The target is a DUF2513 domain-containing protein from Burkholderiales.

Target sequence: MKRDWDTIRSVLEEIEGLGEQQFQGAQYSYGQDTPPDETERVRHLLLLRDAGFIQGVRFDSLGGPGIASPELTWEGHELLDIIRSKTVWTKVKSMAKDKGLELSLDAVKALGKVALDQVIGGIA

Starting nanobody, numbered sequentially along its chain: QVQLVESGGGLVQAGGTLKLSCAASGSTSNLYAMAWYRQAPGKQRELVASIRKYGLIKYADSVKGRFTISKDNAENTLYLRMNSLKPEDTAVYYCKAIQFLGEEFYGYWGQGTQVTVSS

Here is the predicted structure of the unmutated complex.
Amino acid sequence: MKRDWDTIRSVLEEIEGLGEQQFQGAQYSYGQDTPPDETERVRHLLLLRDAGFIQGVRFDSLGGPGIASPELTWEGHELLDIIRSKTVWTKVKSMAKDKGLELSLDAVKALGKVALDQVIGGIA
Amino acid sequence: QVQLVESGGGLVQAGGTLKLSCAASGSTSNLYAMAWYRQAPGKQRELVASIRKYGLIKYADSVKGRFTISKDNAENTLYLRMNSLKPEDTAVYYCKAIQFLGEEFYGYWGQGTQVTVSS
Repeated sequence: MKRDWDTIRSVLEEIEGLGEQQFQGAQYSYGQDTPPDETERVRHLLLLRDAGFIQGVRFDSLGGPGIASPELTWEGHELLDIIRSKTVWTKVKSMAKDKGLELSLDAVKALGKVALDQVIGGIA
Repeated sequence: QVQLVESGGGLVQAGGTLKLSCAASGSTSNLYAMAWYRQAPGKQRELVASIRKYGLIKYADSVKGRFTISKDNAENTLYLRMNSLKPEDTAVYYCKAIQFLGEEFYGYWGQGTQVTVSS
């Protein structure tokens, strides 16, 4: 699976939308007949769940893994705020470049907290 | 647009309690964070306490255990309950709000309220 920050943002936005609509009972899964682009989205969703940005009940079906009732965690909401703010996201990328770090979920989580605090604290 | 009006400052003896209020009006549905800052004479403005969207709260080390920040979302009002006040807490206290709108952050300040703690 290839990590894609546009896909991560899109997935987080979709899950945020479920909470705003108070929709419950959503299920996401893939199997042998699932189109590759949909499979990649569900794999990103499961990655974000395993990393602590999305919570929900993981299940296994005959065709593959899935998640039920996904919701953003506190960390997931903060991650989405970081990546969709041009100012904060640019600062995270600059900090990662200066430190020689790849933009992993762990790196973005750590640098994002610092970048967000600096941007918020510096706004006149 | 967000407007902020602070109240609740005044003169109090050391060891006393004050409760500051900051009423927010305007486009308050998009508030990301609110905070209290203070500025003593001859010093730079410093963060006292902040509360973020989803409940993350931070305090300056100098006020931990004595001050409590809270927000009433129904009234769009930020509070700072200050207990065990010391002369070192004497300052103008400012409310700040951070709005996240159009994928950018915007900041707004109140006019400030004076807190004076006598010995």

All structures and effects on binding described here are computed rather than measured.

## Round 1: Positions 52, 54 and 105

Arg52His/Tyr54Trp/Phe105Ala has lower predicted affinity than the starting nanobody, which serves as the reference until a variant surpasses it. In the reference's CDR2 loop, Arg52 forms salt bridges with target Glu78 and Asp117, and Tyr54 hydrogen-bonds to target His77. Phe105, in CDR3, rests against target Ser85, Val88, Leu116 and Ile123. The variant cannot be placed reliably, perhaps because it gives up both positive charge and hydrophobic bulk.

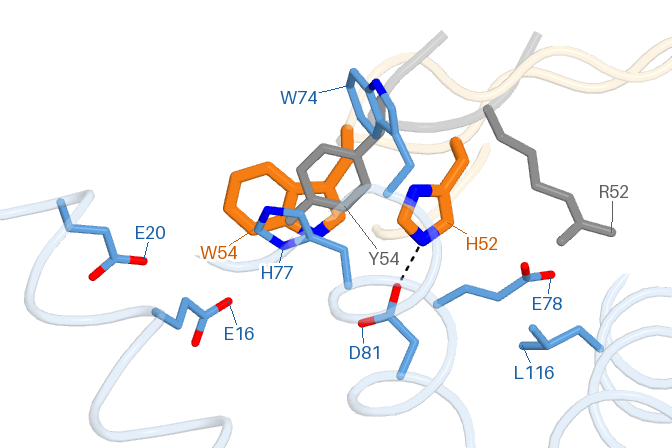
Tyr54Trp and Arg52His near target His77 and Glu78, with old side chains gray, new ones orange and target residues blue. These views use one predicted model apiece and draw its polar contacts as dashes; only those that persist from model to model count as bonds in the text.

## Round 2: Positions 54, 96 and 105

With Tyr54Arg/Lys96Phe/Phe105Val, predicted affinity is lower. Lys96, in CDR3, donates hydrogen bonds to the target backbone at Ile120 and Ile123, which a phenylalanine side chain cannot do. Valine at 105 also offers less hydrophobic surface than the ring it replaces. No dependable complex emerges, so the loss cannot be traced to one replacement.

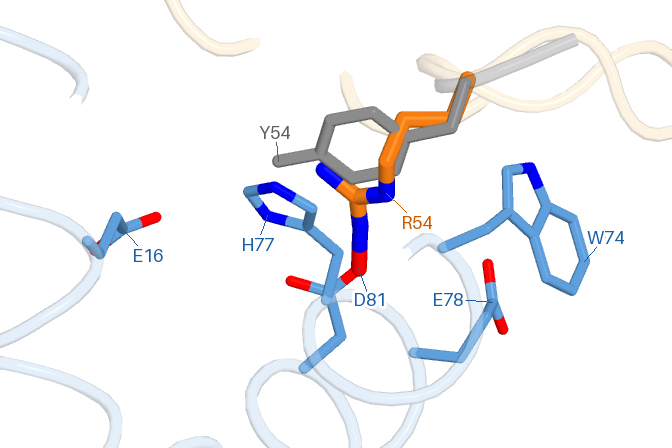
Tyr54Arg beside target Trp74, His77, Glu78 and Asp81.

## Round 3: Positions 52, 103 and 104

Arg52Glu/Glu103Asp/Glu104Gln lowers predicted affinity. The variant's binding geometry is uncertain, but glutamate at 52 would plausibly repel target Glu78 and Asp117, which arginine attracts. The CDR3 replacements may also disturb the salt bridge from Glu103 to target Arg9 and the hydrogen bond from Glu104 to target Thr87.

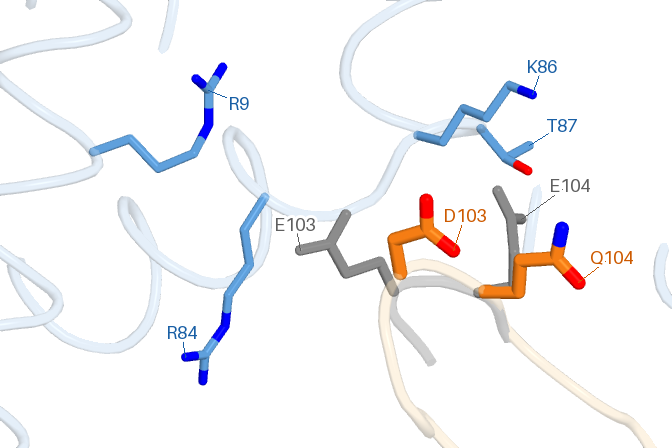
Glu103Asp and Glu104Gln with target Arg9, Lys86 and Thr87.

## Round 4: Positions 32, 52 and 107

Predicted affinity is lower for Tyr32Ile/Arg52Ser/Gly107Glu. In the reference, Tyr32 of CDR1 lies against target Asp81 and Ile120, while Gly107 of CDR3 only grazes target Ile123. The new contacts cannot be established, but a short, neutral serine cannot reproduce the salt bridges of Arg52, a likely cost.

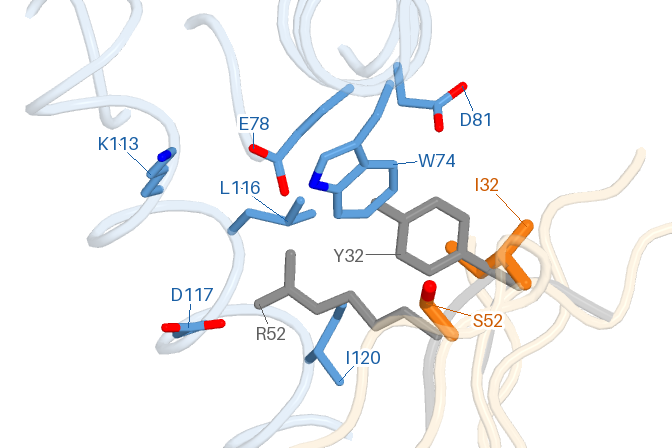
Arg52Ser and Tyr32Ile, overlaid on the reference pose, near target Glu78, Asp81, Asp117 and Ile120.

## Round 5: Positions 32, 52 and 106

Tyr32Glu/Arg52Leu/Tyr106Lys also gives lower predicted affinity, with no trustworthy bound structure. Leucine removes the charge at 52, and glutamate at 32 would bring an acid close to target Asp81. Either seems a likelier cause than the loss of Tyr106, a CDR3 residue that merely brushes target Ile123.

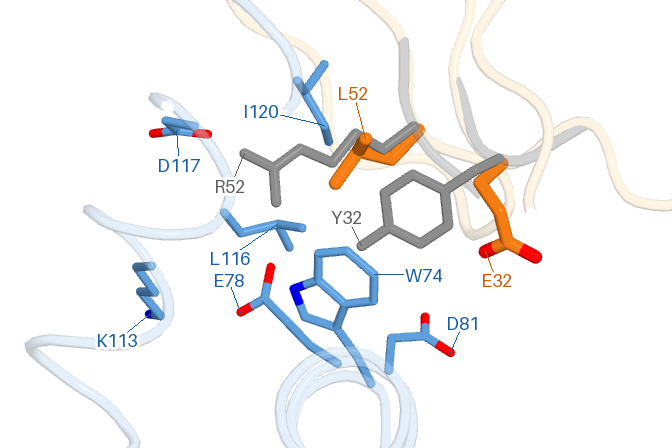
Arg52Leu and Tyr32Glu, superimposed on the reference pose, with target Glu78, Asp81 and Asp117.

## Round 6: Positions 54 and 56

Tyr54Arg/Leu56Ile has higher predicted affinity and becomes the reference. Arg54 gives up tyrosine's hydrogen bond to target His77, but lies against target Trp74 and His77 and forms salt bridges with Glu78 and Asp81 on the same helix. Residue 56 hardly reaches target Glu78 before or after, so the added charge pairing probably explains the gain. Tyr54Arg also appears in round 2, a reminder that a losing combination does not condemn each of its members.

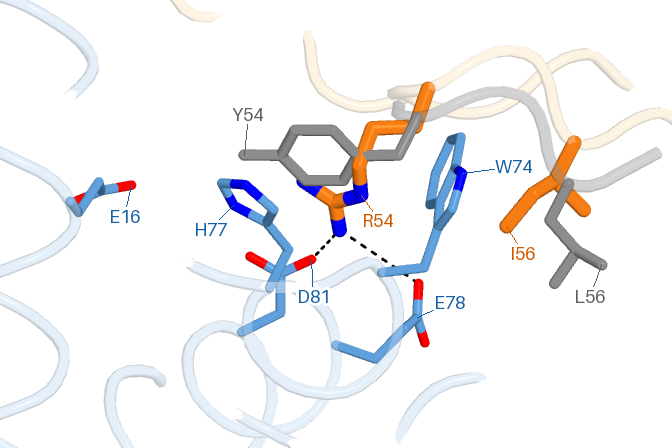
Tyr54Arg and Leu56Ile with target Trp74, His77, Glu78 and Asp81.

## Round 7: Positions 50, 53 and 104

Ser50Gln/Lys53Arg/Glu104Asp raises predicted affinity, and all three replacements are carried forward. In CDR2, Arg53 gains a salt bridge to target Asp81, although it stays near the like charge of target Arg84. Gln50 makes only marginal contact with target Ile120.

Where Glu104 hydrogen-bonds to target Thr87, the shorter Asp104 bonds to target Ser85 and to both the side chain and backbone of Thr87. Elsewhere, Lys96 gains a bond to the backbone of target Gly121, and Phe105 loses target Ile123. The new polar contacts plausibly share the credit.

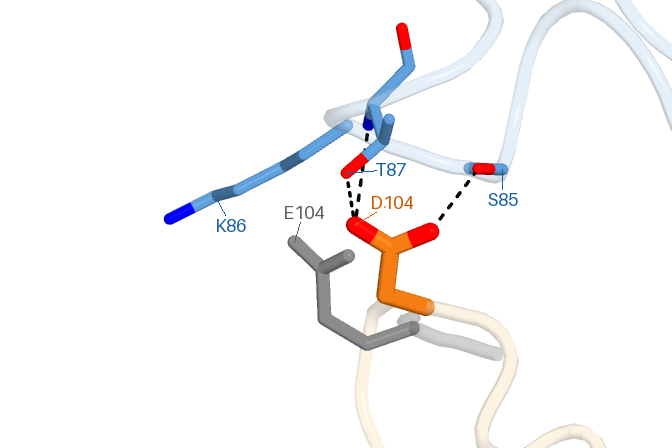
Glu104Asp beside target Ser85, Lys86 and Thr87.

## Round 8: Positions 32 and 54

For Tyr32Val/Arg54Lys, predicted affinity is lower. In the current reference, Tyr32 hydrogen-bonds to target Asp81 and touches target Ile120, whereas the smaller valine scarcely reaches the target. Lys54 stays against target Trp74 and His77 but lacks arginine's salt bridge to Asp81. Charge alone may therefore be insufficient at 54, where arginine's broad guanidinium group offers more ways to meet an acid.

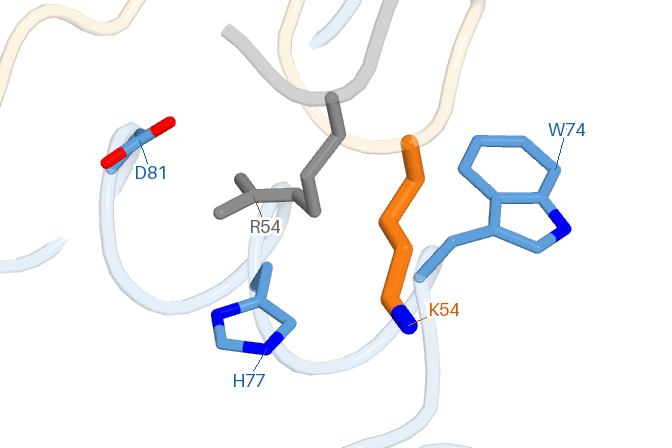
Arg54Lys near target Trp74, His77 and Asp81.

## Round 9: Positions 30 and 32

The CDR1 pair Asn30Lys/Tyr32Leu yields higher predicted affinity and is adopted as the reference. Asn30 has no stable contact, but Lys30 forms a salt bridge with target Glu20 and lies along target Arg84 despite their like charges. Leu32 loses the hydrogen bond to target Asp81 yet fits against that residue, Leu116 and Ile120. Meanwhile, Arg54 shifts its charge pairing from target Asp81 to Glu75 and Glu78. Both electrostatics and hydrophobic fit may contribute.

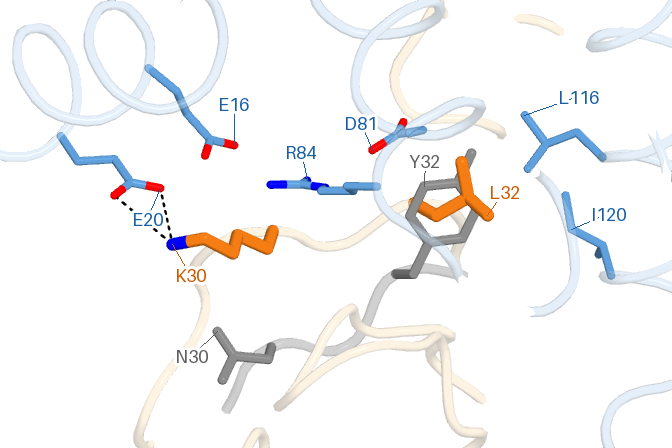
Tyr32Leu and Asn30Lys with target Glu20, Asp81, Arg84, Leu116 and Ile120.

## Round 10: Positions 54, 104 and 106

Arg54Tyr/Asp104Glu/Tyr106Glu makes predicted affinity far lower. Tyrosine at 54 recovers its hydrogen bond to target His77 but forfeits the salt bridges to target Glu75 and Glu78. Glu104 keeps the hydrogen bonds to target Ser85 and Thr87 without aspartate's close packing, and residue 106 remains peripheral. The lost charge at 54 is the likeliest cause, in agreement with round 6.

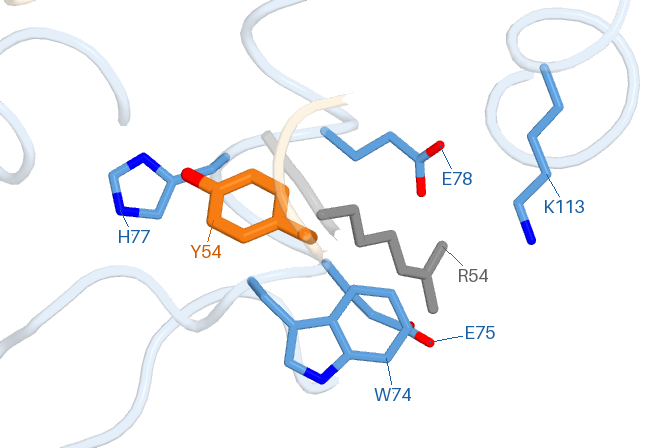
Arg54Tyr among target Trp74, Glu75, His77 and Glu78.

## Round 11: Positions 32 and 104

With Leu32Ile/Asp104Lys, predicted affinity is far lower, and the complex cannot be modelled with confidence. Lysine's side chain cannot accept hydrogen bonds as Asp104 does at target Ser85 and Thr87, and it would bring positive charge near target Lys86. Isoleucine branches closer to the backbone than leucine and may fit less well against target Leu116 and Ile120.

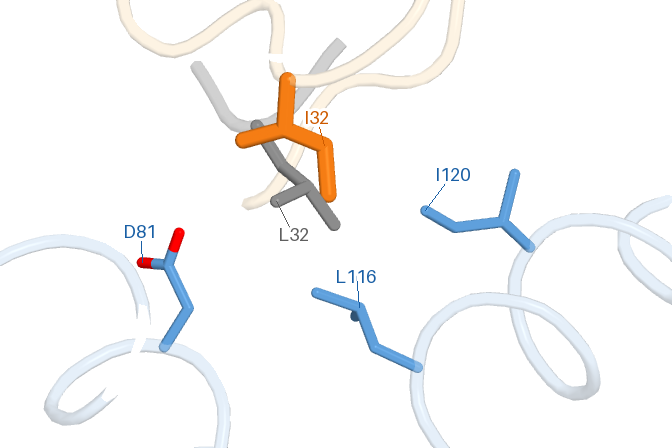
Leu32Ile with target Asp81, Leu116 and Ile120.

## Round 12: Positions 33, 96 and 106

Ala33Tyr/Lys96Leu/Tyr106Glu gives higher predicted affinity and becomes the reference. In CDR1, Tyr33 reaches target Ile120, where alanine has no lasting contact. Leu96 trades lysine's backbone hydrogen bond and packing at target Ile123 for contact with target Ala124, while Glu106 has no steady partner.

Framework Tyr37 also meets target Ala124 and Phe105 gains target Val88, although Arg52 loses its bridge to target Glu78. Broader nonpolar contact around the target's C-terminus appears to outweigh the polar losses.

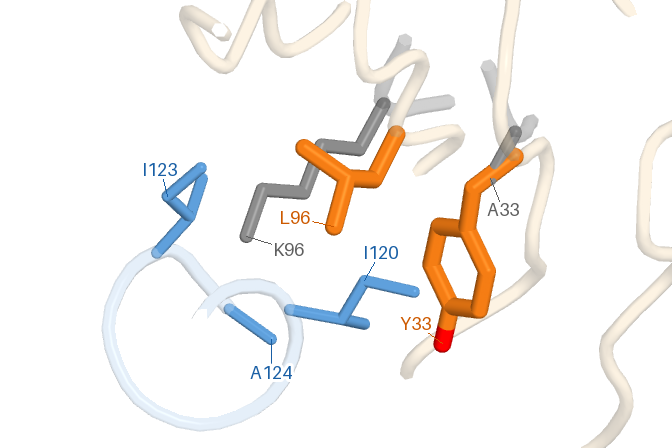
Lys96Leu and Ala33Tyr beside target Ile120, Ile123 and Ala124.

## Round 13: Positions 100 and 104

Phe100Leu/Asp104Glu has far lower predicted affinity. In the reference, Phe100 of CDR3 rests on target Arg84, and leucine lacks the aromatic face that suits an arginine neighbour. Lengthening residue 104 may also loosen its fit at target Ser85 and Thr87, as in round 10. Without a reliable structure for the variant, both explanations remain tentative.

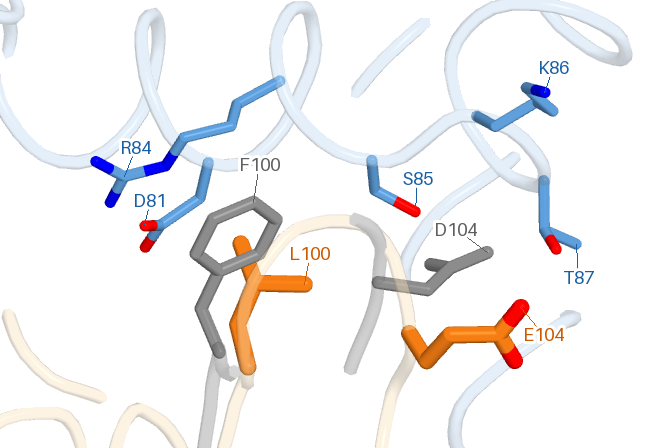
Asp104Glu and Phe100Leu near target Arg84, Ser85 and Thr87.

## Round 14: Positions 29, 30 and 105

After Ser29Asp/Lys30Trp/Phe105Pro, predicted affinity is far lower. Trp30 still touches target Arg84 but loses the salt bridge to target Glu20, and the neighbouring Asp29 makes no stable contact. Phe105 covers target Asp81, Ser85, Val88 and Leu116, whereas proline meets target Thr87 and Val119 instead. Leu32 also loses target Leu116 and Ile120, suggesting a wider disruption that a new bridge from Arg53 to target Glu16 does not offset.

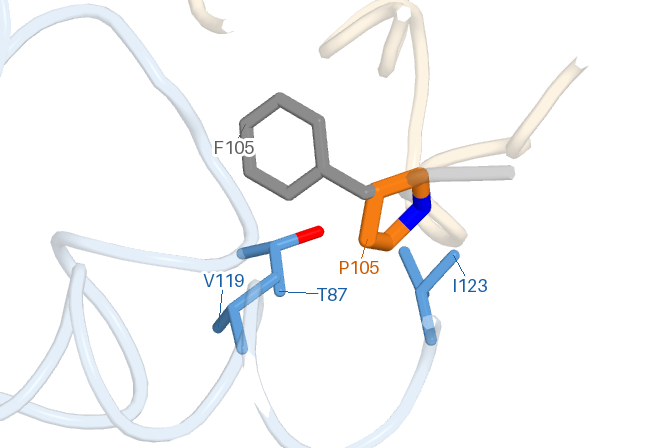
Phe105Pro near target Thr87, Val119 and Ile123, with the reference binder laid onto the new pose.

## Round 15: Positions 31 and 56

Leu31Ile/Ile56Val leaves predicted affinity essentially unchanged, so the reference is retained. Neither position 31 in CDR1 nor position 56 in CDR2 holds a steady target contact before or after, which probably explains why these conservative replacements are tolerated.

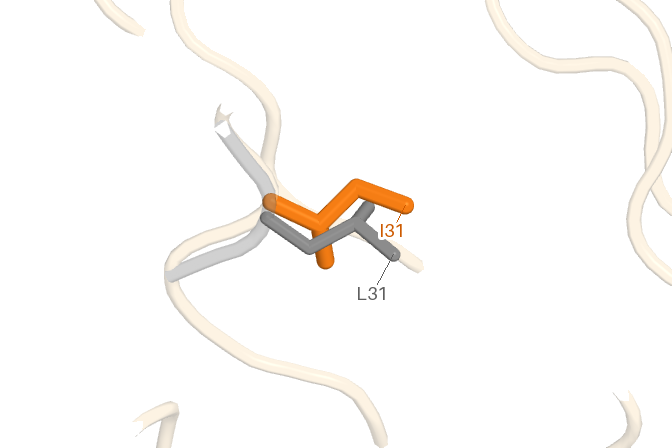
Leu31Ile, with no target residue close enough to be drawn.

## Round 16: Positions 53 and 103

Arg53Tyr/Glu103Tyr results in much lower predicted affinity. In the reference, Arg53 pairs with target Asp81, and Glu103 now holds target Lys86 through a salt bridge and a hydrogen bond between their backbones. Neutral tyrosines can form neither salt bridge, which may be why the variant finds no well-defined binding mode.

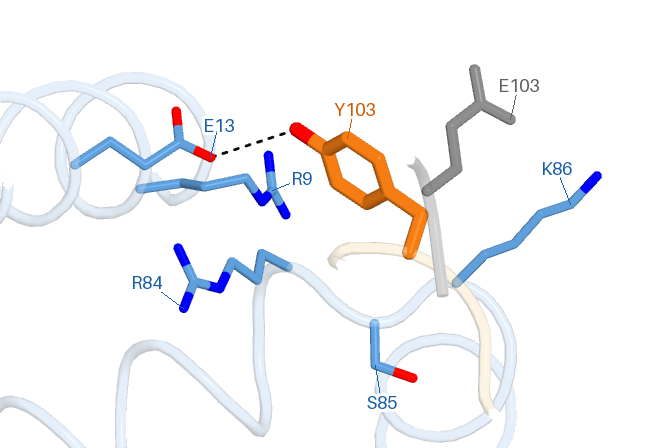
Glu103Tyr with target Arg9, Arg84 and Lys86.

## Round 17: Positions 32, 100 and 103

For Leu32Trp/Phe100Tyr/Glu103Leu, predicted affinity is far lower, and the bound arrangement is uncertain. Tryptophan may crowd the space that Leu32 fills beside target Leu116 and Ile120. Leu103 cannot pair with the charge of target Lys86, and Tyr100 adds a hydroxyl that would need room near target Arg84. These effects cannot be separated.

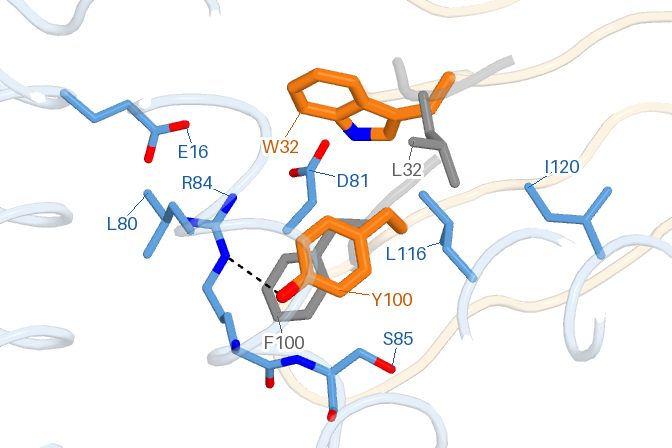
Phe100Tyr and Leu32Trp among target Asp81, Arg84, Leu116 and Ile120.

## What the predictions favor

The best design is the reference established in round 12, whose predicted affinity is far higher than that of the starting nanobody. It combines the replacements of rounds 6, 7, 9 and 12, and its interface is modelled with confidence.

Final sequence: QVQLVESGGGLVQAGGTLKLSCAASGSTSKLLYMAWYRQAPGKQRELVAQIRRRGIIKYADSVKGRFTISKDNAENTLYLRMNSLKPEDTAVYYCLAIQFLGEDFEGYWGQGTQVTVSS

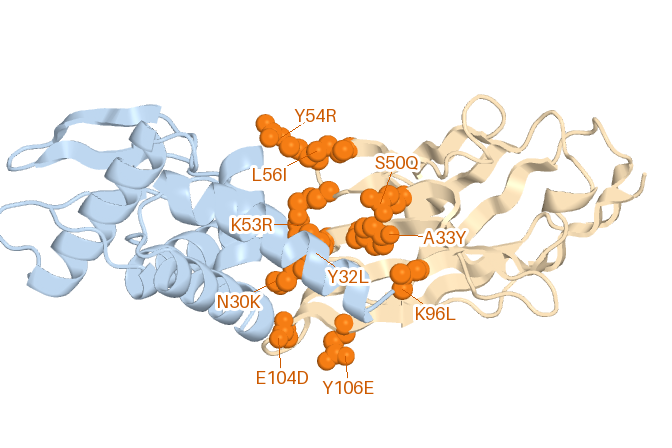
The final complex, with the target pale blue, the binder pale orange and side chains that differ from the start as orange spheres.

Because every round changes several residues, the preferences at single positions are inferences. The predictions favor positive side chains facing the target's acids: binder Lys30 at Glu20, Arg52 at Asp117, Arg53 at Asp81, and Arg54 at Glu75 and Glu78. Around target residues 85 to 87 they favor binder acids instead, with Glu103 pairing with Lys86 and the short Asp104 hydrogen-bonding to Ser85 and Thr87.

Nonpolar contact completes the interface. Binder Leu32, Tyr33, Leu96 and Ile98, helped by framework Tyr37 and Trp109, cover the target's C-terminal stretch from Leu116 to Ala124. Phenylalanine is favored at 100, against target Arg84, and at 105, against target Val88 and Leu116.

The predictions tolerate conservative changes at binder positions 31 and 56. They disfavor combinations that remove the arginines at 52 to 54, strip the charge from 30, 103 or 104, replace either phenylalanine, or put a β-branched, acidic or very bulky side chain at 32.